The starting design is a 78-residue helical minibinder directed at an ASCH domain-containing protein from unclassified Klosneuvirinae.

Target sequence: MDEKFQIHTMGVDERWFDAIACGKKTVEGRKWTETKKEIKVGDRIEFSFLEKKVVAVVMKINVYQGENALDKYIIGETLEKILPGVDTLEEARKIYLACLGKKGASEEEQMKSIDEIGMVGFHIAKI

Starting design: MEELKRRYLRRIDKADDKQELIDVVEQLASEVLAVARRGRRAIRRILRRLRLELYRDDREDMYDHVVRALKRFVRSMP

This is the structural model for those sequences.
Amino acid sequence: MDEKFQIHTMGVDERWFDAIACGKKTVEGRKWTETKKEIKVGDRIEFSFLEKKVVAVVMKINVYQGENALDKYIIGETLEKILPGVDTLEEARKIYLACLGKKGASEEEQMKSIDEIGMVGFHIAKI
Amino acid sequence: MEELKRRYLRRIDKADDKQELIDVVEQLASEVLAVARRGRRAIRRILRRLRLELYRDDREDMYDHVVRALKRFVRSMP
Repeated sequence: MDEKFQIHTMGVDERWFDAIACGKKTVEGRKWTETKKEIKVGDRIEFSFLEKKVVAVVMKINVYQGENALDKYIIGETLEKILPGVDTLEEARKIYLACLGKKGASEEEQMKSIDEIGMVGFHIAKI
Repeated sequence: MEELKRRYLRRIDKADDKQELIDVVEQLASEVLAVARRGRRAIRRILRRLRLELYRDDREDMYDHVVRALKRFVRSMP
């Protein structure tokens, strides 16, 4: 087999690093920006928190676009897979906006910006 | 090295959310530490501090501080 794969580095907060490392968090969510569109099924993501590393294979890629893209992503992927231990859509939204929200923008503007860009769920299998 | 500097300065300029800066710091650390022949501990310490400052999400000027410090770090690389 001559197929190649790429290795992508992603930083994650300690809570979510630990959830990935123990296998509870199986979906990583990001804005569907140009660089994220380069990630393909079969690629590796190396998740980093400071000096800690865990590598996972991208198994499936789901994209959520248009009106209410963040909420579509949260509902579509489920809290259990994206943010284990978080029990409500409202708290999940807050968590994602703290990281992915456009700096200096209101919550409403941040949601609209995500609607324009889209959300992507990378389904990952820890190596 | 000059292409790596140019690439990361562009990424810092384009970043407009906290997660983008976190990714920049981790990716830069990975690339720089893979080729560094000396100063690895200092490089790790600087980049660790910048990451931890990003987690201090309680001040509106922290993002801009990290952007400036990260640019300074990138420009100073040999």

All structures and binding outcomes here are computed predictions, and none has been measured in an experiment.

The binder's second helix lies against the target strand around Thr9 and Gly11, and also reaches the target's Arg30, Ser48, Cys99 and Leu100. The loop leading into that helix meets target Lys31 and the stretch from Leu100 to Lys103. Helix 3 rests against target Asp13, Phe49 and Leu50, while helix 4 touches Lys103. Each variant makes one replacement in the binder's best version so far, called the incumbent, and is compared with it.

What happens with E26D, which shortens a helix 2 glutamate that rests against target Ser48?

Result: Predicted binding is essentially unchanged, and Glu26 stays. Asp26 forms a hydrogen bond with target Ser48, so the shorter acid appears to trade one contact for another of similar worth.

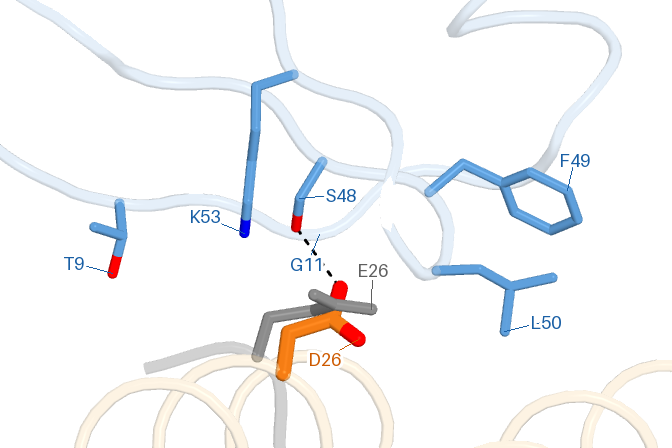
E26D is shown with the old side chain in gray, the new one in orange and target residues, including Ser48, Phe49 and Leu50, in blue. The close-ups each come from a single predicted structure, whose polar contacts are dashed; the text counts only contacts that most of the models share.

Binder Ile22, in helix 2, sits against target Gly11. How does I22V fare?

Result: There is no appreciable change in predicted binding, so the incumbent stands. Valine still covers Gly11, which suggests that isoleucine's extra carbon adds little. A salt bridge appears between binder Arg48 and target Glu51 without a net benefit.

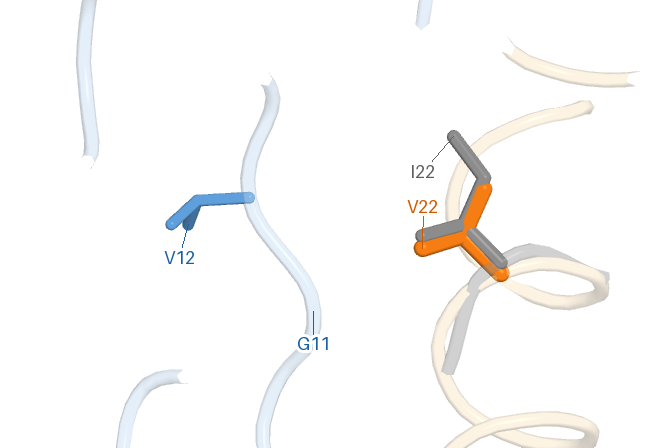
I22V is shown beside target Gly11 and Val12.

In the binder's loop, Asp17 forms a salt bridge with target Lys31 and touches Leu100. What does D17Q do?

Result: The predicted loss is large, and Asp17 is retained. Gln17 still touches Leu100, but both this position and neighboring Asp16 lose their salt bridges to Lys31. The likely cost is that the target lysine is left without a negative partner.

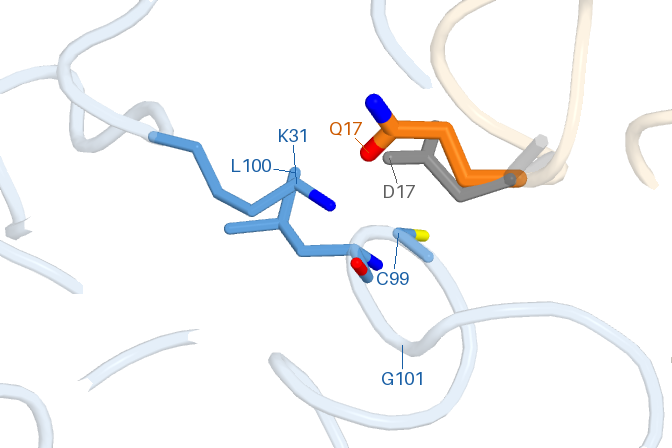
D17Q is shown with target Lys31, Cys99, Leu100 and Gly101.

Asp23 in binder helix 2 hydrogen-bonds to the backbone of target Gly11 and pairs with Arg30. What follows from D23Q?

Result: Predicted binding is greatly reduced, and the variant is set aside. Gln23 gives up those interactions for hydrogen bonds to target Lys36 and the Thr9 backbone. Elsewhere, binder Asp16 parts from Lys31 and binder Glu26 from Ser48. A longer, neutral amide seems a poor substitute for a carboxylate that serves the strand and the arginine at once.

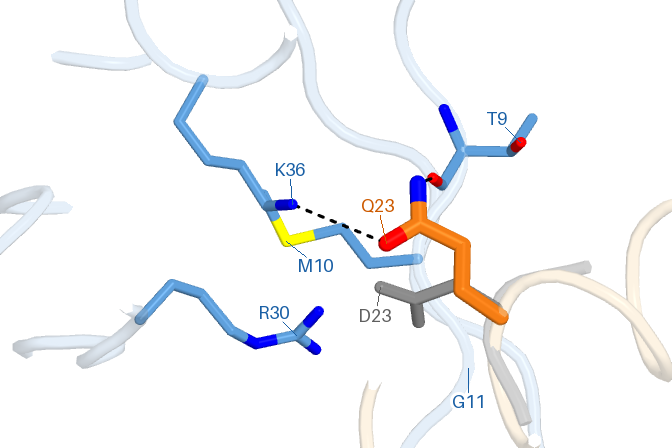
D23Q is shown among target Thr9, Gly11, Arg30 and Lys36.

Binder loop residue Asp16 pairs with target Lys31, touches Lys102 and shares a backbone hydrogen bond with Lys103. What is the effect of D16S?

Result: Predicted binding holds about level, and the incumbent is kept. Ser16 preserves only the backbone bond, which needs no particular side chain. The salt bridge from position 16 therefore looks dispensable, pointing to Asp17's own bridge as the more important loss in D17Q.

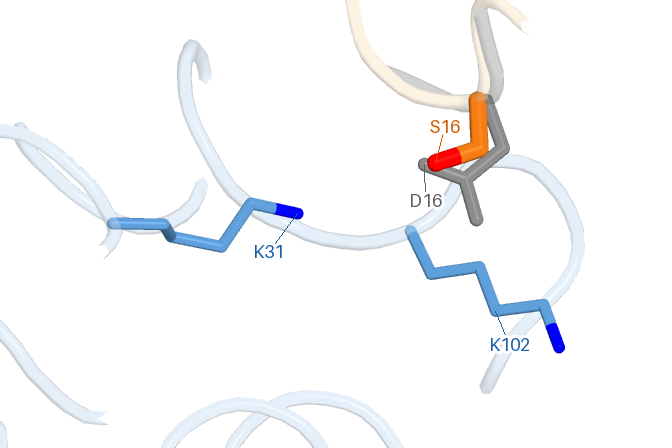
D16S is shown near target Lys31 and Lys102.

How does the design respond to Q27H, at a helix 2 glutamine that touches target Thr9 and hydrogen-bonds to its backbone?

Result: Neither a gain nor a loss is predicted, so Gln27 remains. Histidine makes the same contacts, probably because its ring can supply a hydrogen bond much as the amide does.

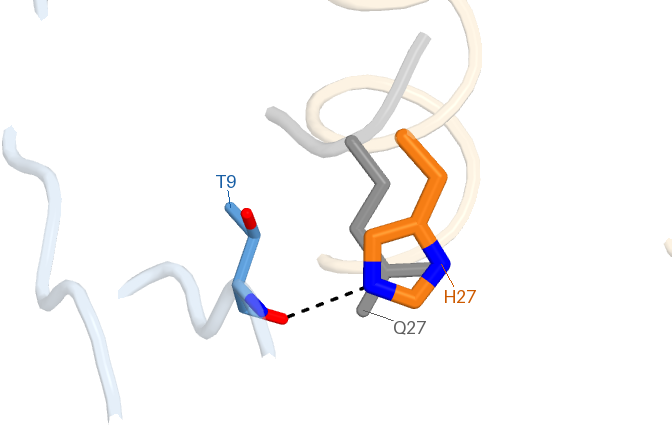
Q27H is shown next to target Thr9.

D23W puts a large aromatic ring where the binder's aspartate engages target Arg30 and the Gly11 backbone. What is the outcome?

Result: The replacement is predicted to weaken binding severely and is dropped. Trp23 bonds to the target's Thr9 backbone instead, and binder Gln19 also loses its contacts with Gly11 and Arg30. Bulk may disturb the neighbors, but the common thread with glutamine is the missing short acid, the likelier explanation for both results.

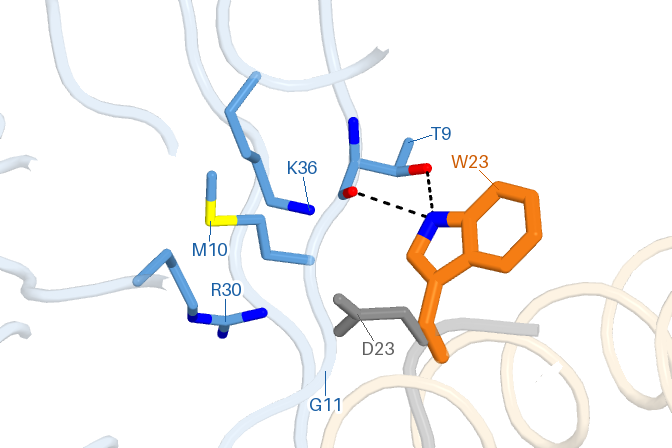
D23W is shown with target Thr9, Gly11, Arg30 and Lys36.

D16E lengthens the binder loop acid that contacts target Lys31, Lys102 and the Lys103 backbone. How does it compare with the incumbent?

Result: Predicted binding is improved, and this variant becomes the incumbent. Glu16 keeps just the backbone bond to Lys103, while binder Glu26 gains contact with target Phe49. A small shift in how the binder sits may be responsible, since the contacts at position 16 do not explain the gain.

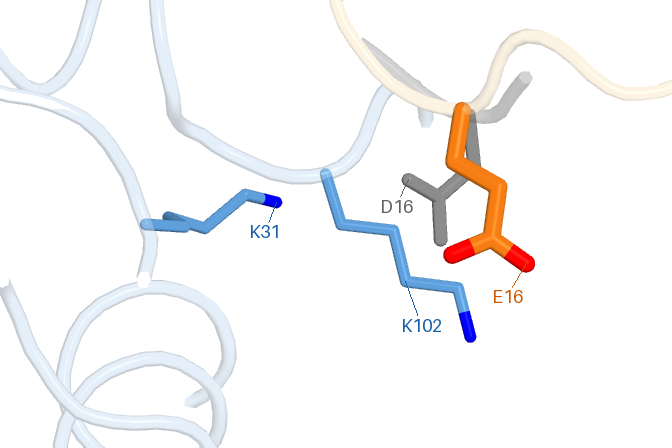
D16E is shown beside target Lys31 and Lys102.

Tyr63 in binder helix 4 leans on target Lys103. What comes of removing its hydroxyl with Y63F?

Result: This is a predicted gain, and Phe63 joins Glu16 in the incumbent. The ring stays against Lys103, and binder Glu16 now touches target Lys102. Lysine has a long hydrocarbon stem, which may suit a plain ring with no hydroxyl needing water or a bonding partner.

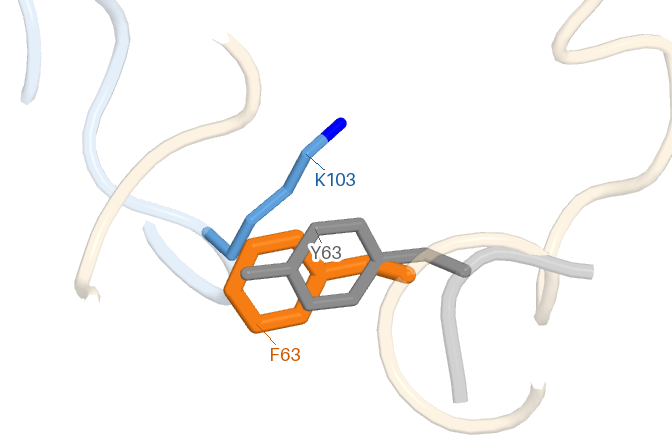
Y63F is shown with target Lys103.

In the incumbent, Arg51 of helix 3 lies against target Leu50, hydrogen-bonds to its backbone and forms a salt bridge with target Glu51. What does R51M bring?

Result: Predicted binding is reduced, so the arginine stays. Met51 keeps the nonpolar contact but neither polar interaction. Binder Leu52 also loses touch with Leu50, although binder Tyr55 gains a bond to the target's Asp13 backbone. Methionine apparently imitates arginine's stem but cannot stand in for its charged tip.

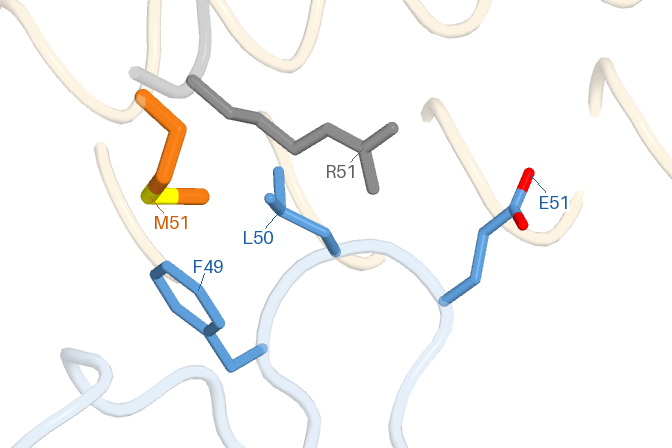
R51M is shown with target Phe49, Leu50 and Glu51.

His65 in binder helix 4 has no consistent contact with the target. How does H65S turn out?

Result: A loss is predicted, and His65 is kept. Ser65 has no lasting target contact either, and binder Glu60 gains a hydrogen bond to the backbone of target Gly104. These contacts do not account for the loss, though serine's low preference for helices could play a part.

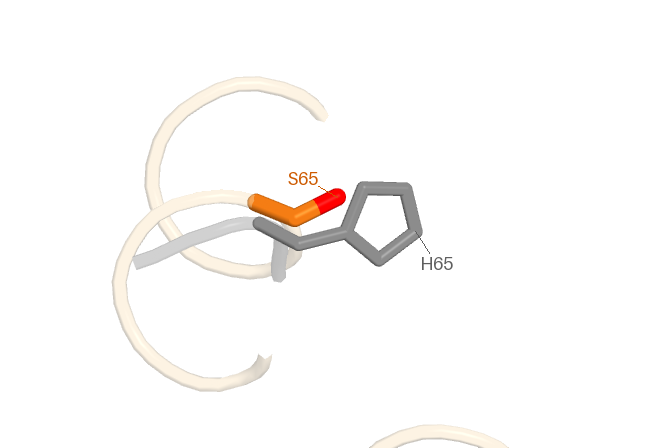
H65S is shown with no target residue near enough to draw.

Binder Glu16 touches target Lys102 and bonds backbone to backbone with Lys103. What happens when E16R reverses its charge?

Result: Predicted binding is about unchanged, leaving Glu16 in place. Arg16 loses the Lys102 contact but holds the backbone bond, as every residue tried here does. Despite the nearby lysines, charge seems to matter little at this position. Length may matter more, since serine matches aspartate and arginine matches glutamate.

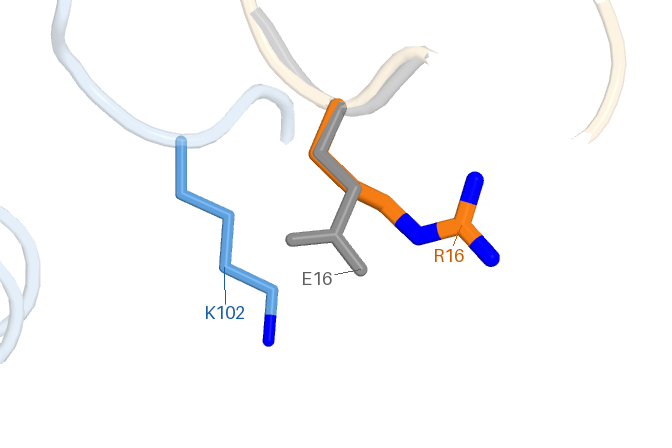
E16R is shown near target Lys102.

Glu26 in binder helix 2 now nestles against target Gly11, Ser48 and Phe49 and hydrogen-bonds to the Leu50 backbone. What does E26R do?

Result: Predicted binding falls sharply, and the incumbent stands. Arg26 leaves that site for target Thr9 and Met10, hydrogen-bonding to Thr9. Binder Gln27 loses its hold on Thr9, and binder Arg51 its bridge to target Glu51. Since aspartate was tolerated, the site probably favors a modestly sized acid, whereas the long, positive arginine takes over a neighbor's partner.

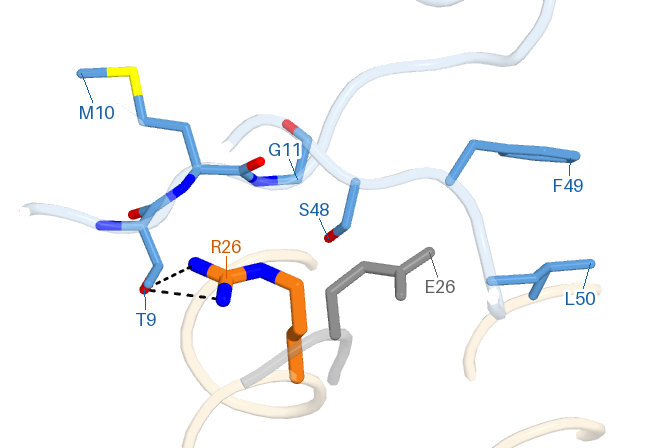
E26R is shown with target Thr9, Met10, Gly11, Ser48, Phe49 and Leu50.

Lys18, at the start of binder helix 2, touches target Cys99 and shares a backbone hydrogen bond with it. What is the effect of K18D?

Result: The variant is predicted to weaken binding greatly and is not carried forward. Asp18 keeps the backbone bond but exchanges the packing against Cys99 for contact and a salt bridge with target Lys103. In binder helix 3, Arg48 and Leu52 lose target Leu50, and Arg51 trades target Glu51 for Val12 and Phe49. The new attraction may pull the binder into a less favorable position overall.

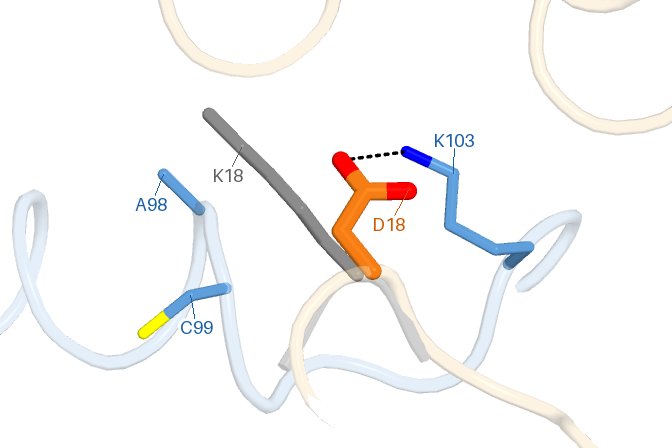
K18D is shown beside target Ala98, Cys99 and Lys103.

D17A trims the binder loop aspartate that pairs with target Lys31 and touches Leu100. How does this variant fare?

Result: It brings a large predicted loss, so Asp17 stays. Ala17 still reaches Leu100, but the Lys31 bridge is gone, as is the one between binder Arg51 and target Glu51. Alanine and glutamine differ in size and polarity yet fare alike, which suggests that the negative charge is what counts.

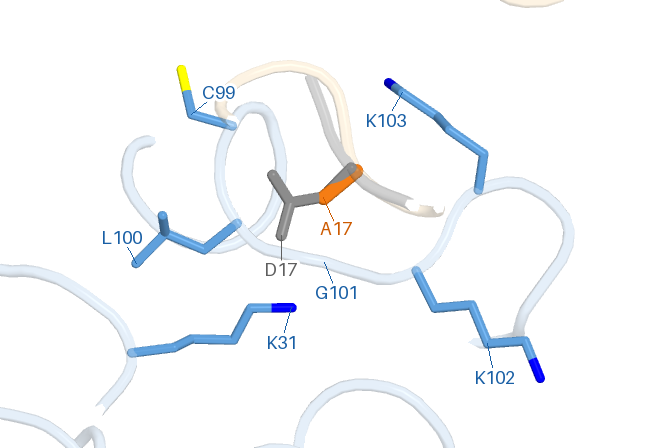
D17A is shown with target Lys31 and the stretch from Cys99 to Lys103.

Val25 in binder helix 2 makes no persistent contact with the target. What follows from V25M?

Result: The replacement is predicted to strengthen binding, and it enters the incumbent. Met25 has no regular target contact either, so the contacts offer no explanation. Methionine favors helices more than valine does and might steady helix 2 or improve the binder's internal packing.

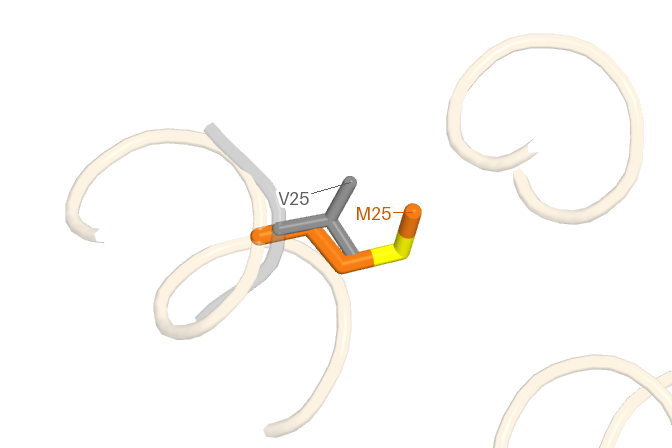
V25M is shown with no target residue close enough to appear.

The best design overall carries D16E, Y63F and V25M. Its predicted binding is greatly improved over the start, and its interface is modelled with confidence.

Final design: MEELKRRYLRRIDKAEDKQELIDVMEQLASEVLAVARRGRRAIRRILRRLRLELYRDDREDMFDHVVRALKRFVRSMP

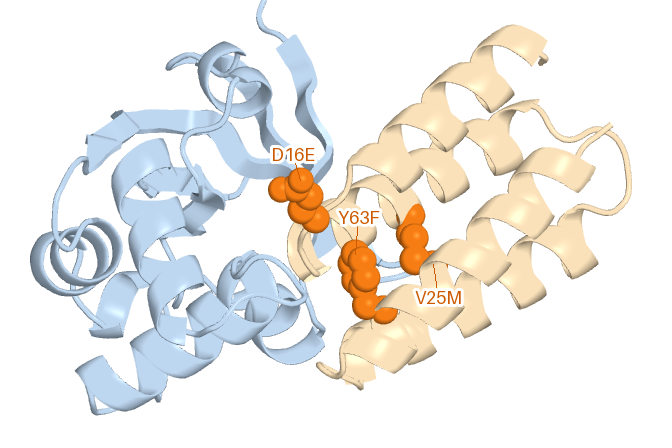
The final complex is shown with the target in pale blue, the binder in pale orange and the side chains that differ from the start as orange spheres.

Against this target, the predictions favor precisely placed acids on the binder: Asp17 facing target Lys31, Asp23 engaging Arg30 and the Gly11 backbone, and glutamate or aspartate at position 26 beside Ser48. They prefer lysine to aspartate at binder position 18, against target Cys99, and arginine to methionine at position 51, against Leu50, although that arginine's polar contacts do not persist in the final model. Phenylalanine is favored over tyrosine at position 63, against target Lys103. Binder Gln19 and Tyr55 also make broad contact, but no variant tests them.

There is more freedom at binder position 22, which accepts isoleucine or valine, and at 27, which accepts glutamine or histidine. Position 16 bonds through its backbone and does best with a longer side chain of either charge. Away from the contacts, Met25 is favored over valine and His65 over serine. The predictions argue most strongly against neutralizing binder Asp17 or Asp23, placing arginine at 26, or placing aspartate at 18, even where the replacement makes a new hydrogen bond or salt bridge of its own.